Minibinder variants against a DUF721 domain-containing protein

The target is a DUF721 domain-containing protein from Bacteroidales.

Target sequence: MSDHNTKSLGEAIRAFIEAMKWTDNFNQASIISDWEKIVGRDIAMSTTEIRFMKGVLTISLNSATLRQELHMRRKSLLKHINDFYGNDLVKEIRLK

Starting binder sequence: SVQEKVLEATLEKIEEALENGPETILDEEVVEELFEEISEAVDEIVDEELEGEENPNQVKNVKKFKEFFGEFVLPPLIELVKEALAN

The predicted pose of the binder on its target:
């Protein structure tokens, strides 16, 4: 294999990683935009921050009771969000 | 998912273009062919994903993703490829 092909493959991989980061930003914006429709007004009003990266959705809440309730039902919440989009967008939910 | 398929197809086309060497990407016609090949692959993936799909949120998200990818991801990605080939 030539040195040129090795360098070019490395740059293609770097470009792919950047495209994955931009895709994460797109998905985060989509979830934020749809959040109240997905989880309802009460949960949306208690949500202080939403982060999404590499399949991990991190939801920050200002209610300890709600956080504990959602934590107990994380699998159901994950399925509900993914059903909203019709695909396996979210791999893991973290609550703060 | 459609996003993973689009990203993988894009990488495949870029790898193919890079393996052909600098001469294949040096002029505007070759760069436009790369754009067209990726765009056609994306269209096919999106059309297949949307075929028979009844979930309106998935349809909306897939169409928004296609628009986002073509407007904001693909152009700077191709510029990165051009810079890599120029060096």

All structures and binding effects described here are computed predictions, not measurements.

The N61V variant is classed as neutral for predicted affinity. In the starting binder, N61 sits in helix 4 and rests against the target's Y85. The valine variant cannot be placed reliably on the target, so there are no new contacts to explain the result. The starting design remains the running best.

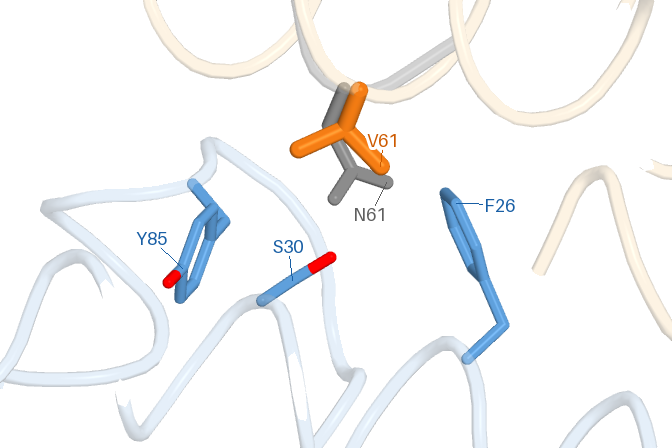
N61V beside target F26, S30 and Y85, with the old side chain in gray, the new one in orange and target residues in blue. Here and below, any dashes link polar atoms that lie close in one sampled model; the text counts only contacts that most of the models share.

As far as predicted binding goes, F68I is detrimental. F68, in helix 4, lies against the target's aromatic W22 and F26. A shorter, branched isoleucine may cover these rings less well, although its modelled position is too uncertain to confirm that. The swap is dropped.

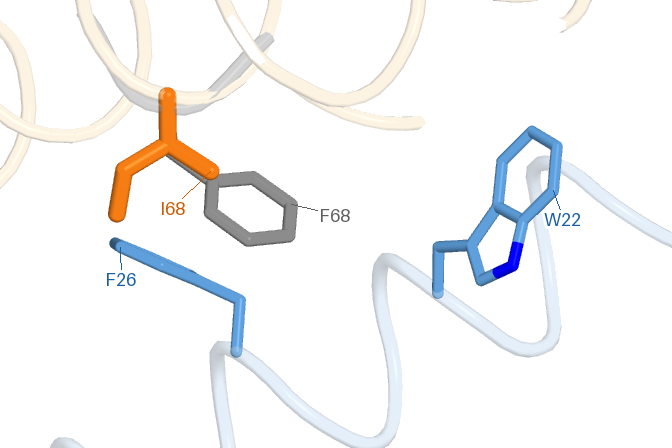
F68I with target W22 and F26, the variant overlaid on the earlier design's pose.

The K60R variant is expected to bind the target far more tightly than the running best. Both lysine and arginine at this helix 4 position form a salt bridge with target D34 while lying near the like charge of target K37. Elsewhere, binder N61 gains a hydrogen bond to target S30. Arginine's broad guanidinium group may pair better with the aspartate, but the similar contacts do not fully explain so large a gain. K60R is carried forward.

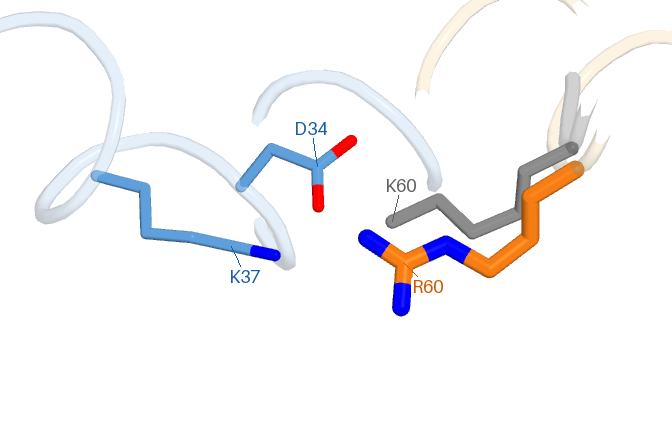
K60R with target D34 and K37.

After F65Y, the binder is predicted to bind tighter. F65, in helix 4, rests on target T23 and F26. Tyrosine keeps both contacts and adds a hydrogen bond to T23. The gain plausibly comes from giving the threonine a polar partner without sacrificing the ring's packing. F65Y joins K60R in the running best.

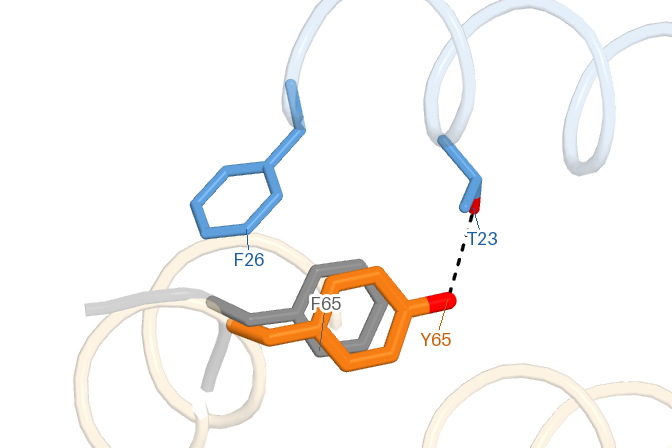
F65Y with target T23 and F26.

For P76L/N87Q, modelled binding deteriorates relative to the running best. Leucine at position 76 in helix 4 touches target W22, as the proline does. At the binder's C-terminus, N87 has no lasting contact and Q87 only grazes target K7. Binder L80 moves from target A15 to W22, binder L7 picks up target M20, and binder N61 loses target Y85. This rearranged packing may be the cost, but neither swap is tested alone, and both are dropped.

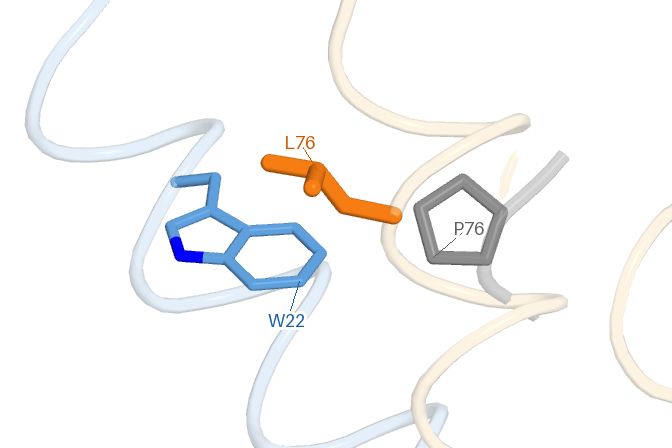
P76L with target W22.

Within the binder, the R60P swap sharply decreases predicted affinity. Proline cannot replace the salt bridge between R60 and target D34, and it lacks the backbone amide hydrogen that helps hold a helix together. Either could contribute, though the variant has no trustworthy bound structure to check. R60 stays.

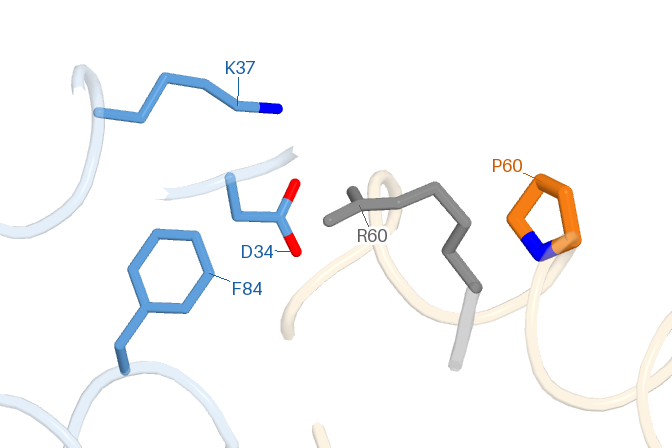
R60P with target D34, K37 and F84, the variant overlaid on the earlier design's pose.

The L85I variant is classed as affinity-neutral in the predictions. L85, near the end of helix 4, makes no consistent contact, and isoleucine only brushes target E11. Binder L7 gains target M20 while binder L80 loses target A15. The position seems too peripheral for such a conservative swap to matter, and the running best is unchanged.

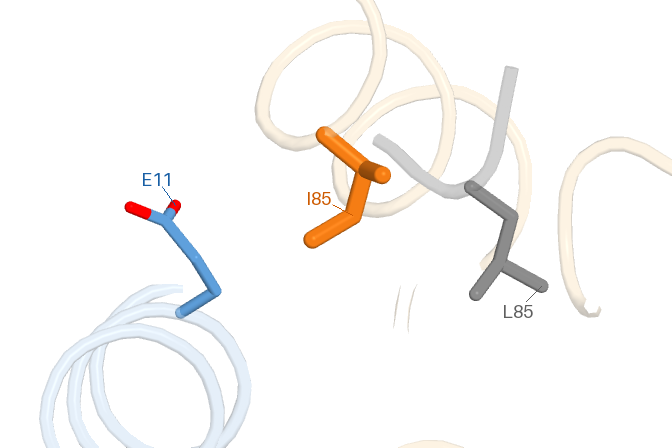
L85I with target E11, the old binder overlaid on the new pose.

For predicted binding to the target, N57S is strongly detrimental. N57, early in helix 4, lies against target F84 and hydrogen-bonds to its backbone. Serine does both too, and binder Q58 even gains packing against target Y85 and G86. The contacts therefore do not explain the loss. N57 is retained.

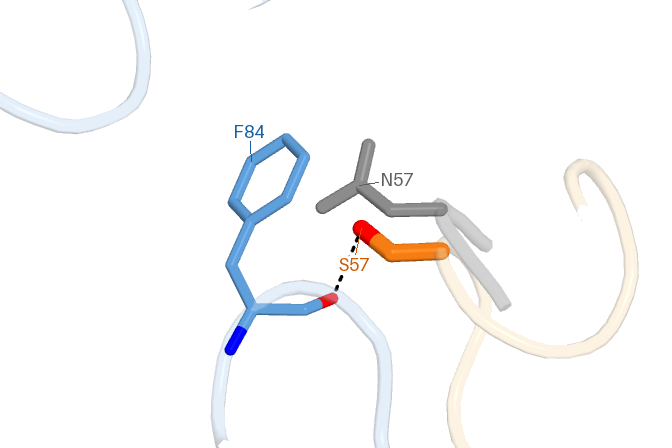
N57S with target F84.

The I14L variant is expected to bind less tightly than the running best. I14, in helix 1, sits against target A12, whereas leucine hardly reaches it. The two side chains are equal in size but branch at different carbons, so shape probably matters in meeting a partner as small as alanine. The swap is not kept.

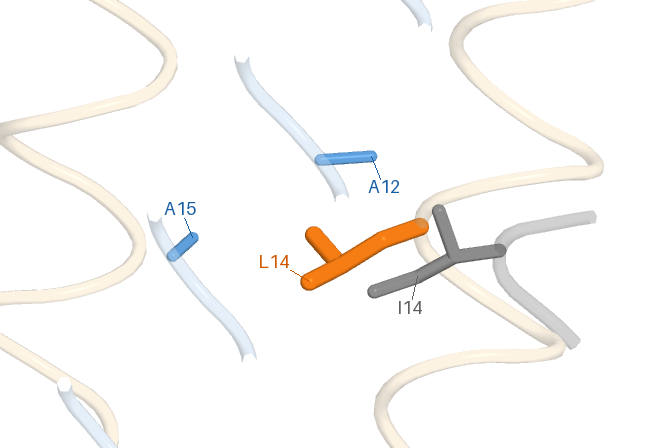
I14L with target A12 and A15.

After A84T, the binder is predicted to bind about as before. A84, in helix 4, touches target E11, and threonine keeps that contact while adding a hydrogen bond to it. Such a bond may do little more than replace those that both groups would make with water. The running best keeps A84.

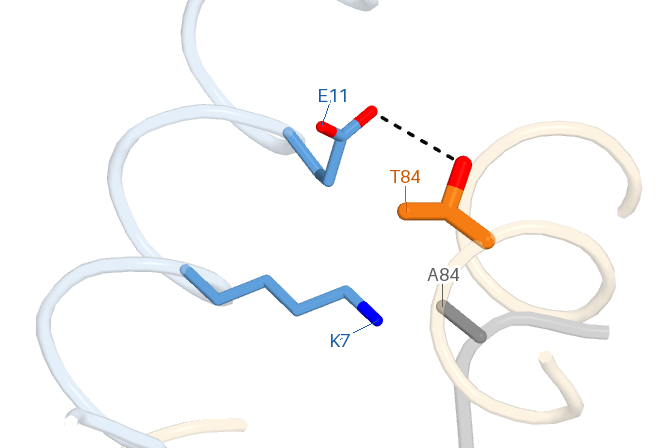
A84T with target K7 and E11, the old binder overlaid on the new pose.

For N57E, computed binding deteriorates greatly relative to the running best. The asparagine fits against target F84 and bonds to its backbone, while the glutamate variant yields no dependable placement. Since both the shorter serine and the longer, charged glutamate fare badly, the site may need asparagine's particular length and neutral amide. The swap is discarded.

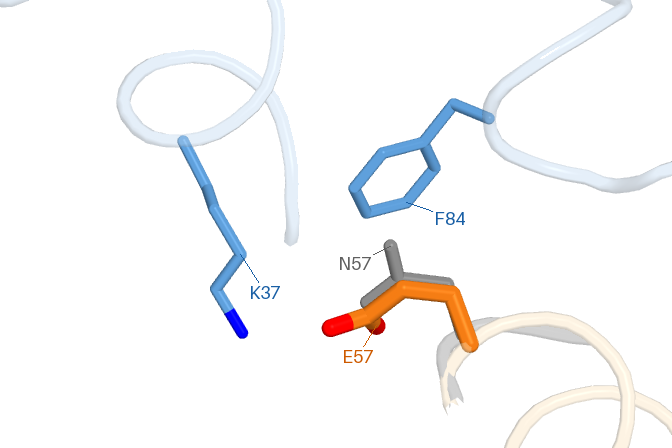
N57E with target K37 and F84.

Within the binder, the S1N/N61F pair increases predicted affinity. In the running best, N61 touches target F26 and Y85 and hydrogen-bonds to target S30. Phenylalanine gives up that bond but packs against target F26, S30, Y85 and L89, a largely hydrophobic patch that should suit an aromatic ring. At the N-terminus, where S1 has no stable contact, N1 hydrogen-bonds to the backbone of target D88.

Elsewhere, the backbone of binder V2 gains a hydrogen bond to target N87, and binder L7 and Q58 gain packing against target M20 and Y85, respectively. Hydrogen bonds from binder N57 to the target F84 backbone and from binder Q58 to target N87 are lost. Both swaps make new contacts, so the credit cannot be assigned to either. Both are carried forward with K60R and F65Y.

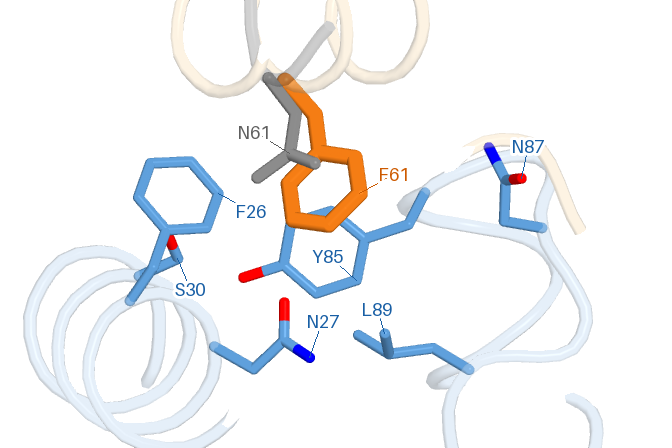
N61F with target F26, N27, S30, Y85, N87 and L89.

The Q58K variant is classed as neutral for modelled affinity. Glutamine and lysine at this helix 4 position both lie along target Y85 and G86 and hydrogen-bond to the G86 backbone. A long side chain ending in a hydrogen-bond donor seems to serve with or without a charge. Q58 stays.

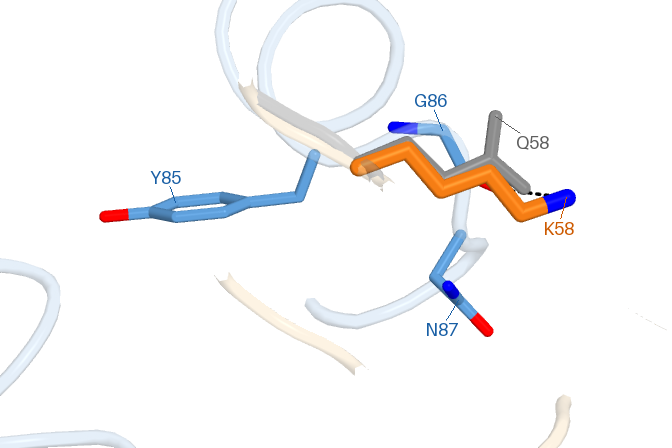
Q58K with target Y85, G86 and N87.

As far as predicted binding goes, Q3Y/R60N is highly detrimental. In helix 1, Y3 keeps the glutamine's contact with target T23 and its hydrogen bond to target N27, and adds packing against target N27 and L89. N60, however, makes no sustained contact, so the salt bridge to target D34 disappears.

Binder N1, V2 and N55 also lose their hydrogen bonds to the target, while binder N57 and Q58 regain theirs to target F84 and N87. The missing salt bridge is a plausible cause of the drop, but the swaps are not separated here. Neither is kept.

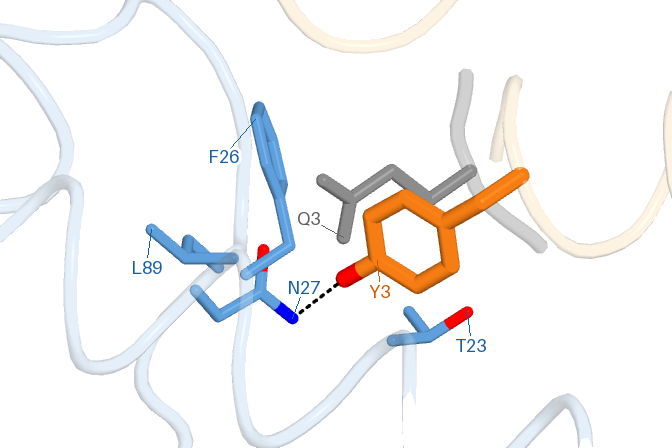
Q3Y with target T23, F26, N27 and L89.

The L11M variant is expected to bind about as well as the running best. L11, in helix 1, rests on target F16, and methionine reaches target A12 and I13 as well. The wider contact may be offset by the cost of holding a more flexible side chain still. L11 is retained.

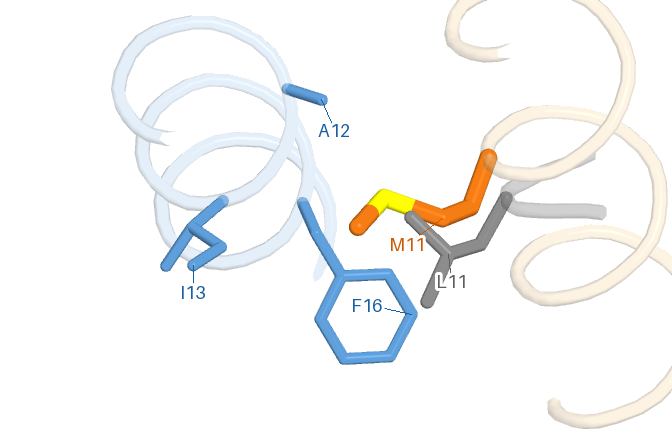
L11M with target A12, I13 and F16.

After N57E/F61N, the binder is predicted to bind far more loosely. E57 touches target F84, as N57 does, but N61 keeps only target Y85 from the patch that phenylalanine covers. Binder N1 and V2 lose their hydrogen bonds, although N1 now rests against target N87 and binder L80 against target W22. N57E is very damaging alone in an earlier variant, so this result does not show how much the loss of the ring costs. Both swaps are dropped.

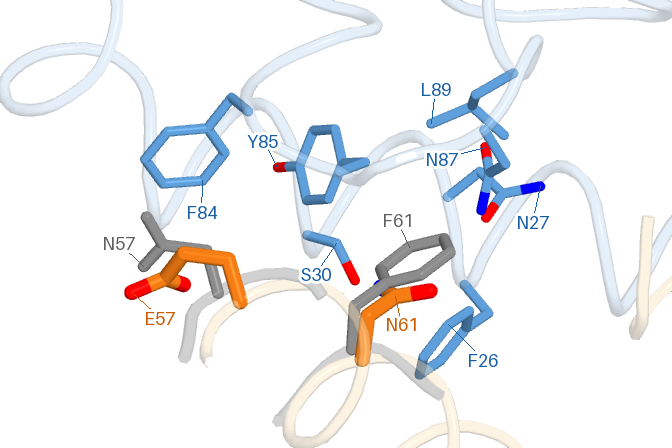
N57E/F61N with target F26, N27, S30, F84, Y85, N87 and L89.

For L7Y/F61L, modelled binding deteriorates steeply relative to the running best. In helix 1, Y7 keeps the leucine's contacts with target F16 and M20 but loses A19. L61 holds on to target F26 and Y85 but no longer reaches S30 or L89.

The binder also shifts on the target. Its N1, V2 and N55 lose their hydrogen bonds, its N57 and Q58 regain bonds to target F84 and N87, and N57 picks up target Y85. A bulky tyrosine displacing helix 1, a leucine underfilling its patch, or both could be responsible. The running best is unchanged.

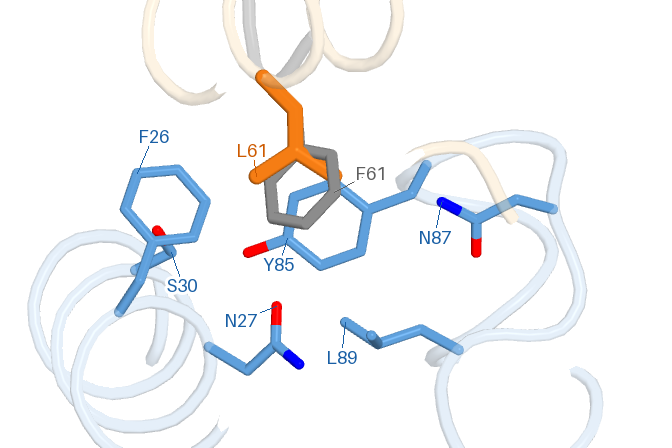
F61L with target F26, N27, S30, Y85, N87 and L89.

Within the binder, the R60K/F68R pair does not appreciably alter predicted affinity. K60 loses the salt bridge to target D34 and finds no other steady partner. R68 lies against target W22 and F26, as the phenylalanine does. Binder Y65 and F72 gain contact with target W22, and binder A84 loses target E11.

Given the large earlier gain from K60R, the even result suggests that F68R compensates for its reversal, perhaps through attraction between arginine's positive charge and the aromatic rings. F68R is not tested alone, so this remains an inference. The pair is not carried forward.

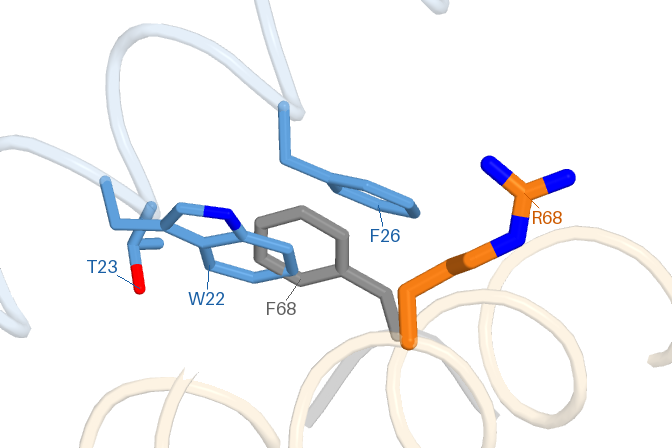
F68R with target W22, T23 and F26.

The best design overall carries S1N/K60R/N61F/F65Y. It is predicted to bind far better than the starting design, and its interface is modelled with confidence.

Final binder sequence: NVQEKVLEATLEKIEEALENGPETILDEEVVEELFEEISEAVDEIVDEELEGEENPNQVRFVKKYKEFFGEFVLPPLIELVKEALAN

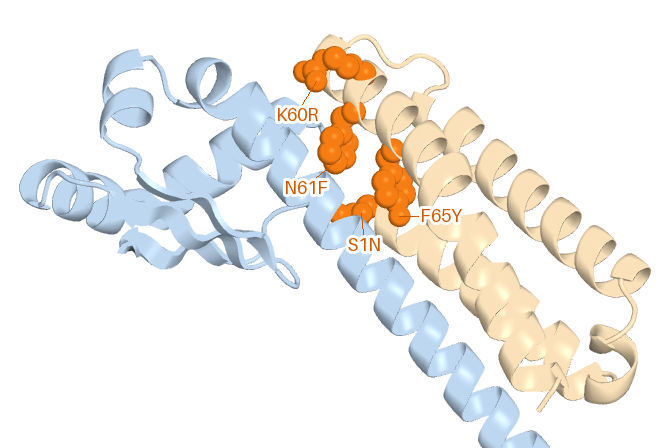
The whole final complex, with the target in pale blue, the binder in pale orange and the side chains that differ from the start as orange spheres.

The predictions favor a binder whose helix 4 covers the target's W22, F26 and Y85 with large side chains. At binder position 65, they favor tyrosine, which packs while hydrogen-bonding to target T23. At 61, they favor phenylalanine spanning target F26, S30, Y85 and L89, though its benefit is seen only together with binder N1, which bonds to the target loop at D88. Position 68 appears to need reach and a flat face against target W22 and F26, supplied by phenylalanine or possibly arginine. Among the polar positions, the clearest preferences are arginine at 60, opposite target D34, and asparagine at 57, against target F84.

On helix 1, the favored design keeps hydrophobic L7 and L11 against target F16, and isoleucine is preferred to leucine at 14. Binder V73 and L77 extend the packing over target A15, A19 and W22. Polar contacts complete the interface: binder Q3 bonds to target N27, binder E4 pairs with target K91, and binder N55 and Q58 bond to the target backbone at D83 and G86.

The predictions argue against proline at binder position 60, serine or glutamate at 57, and isoleucine at 68. They also disfavor P76L/N87Q, Q3Y/R60N and L7Y/F61L as pairs. An added contact is not enough by itself: A84T and L11M each engage the target further without improving predicted binding.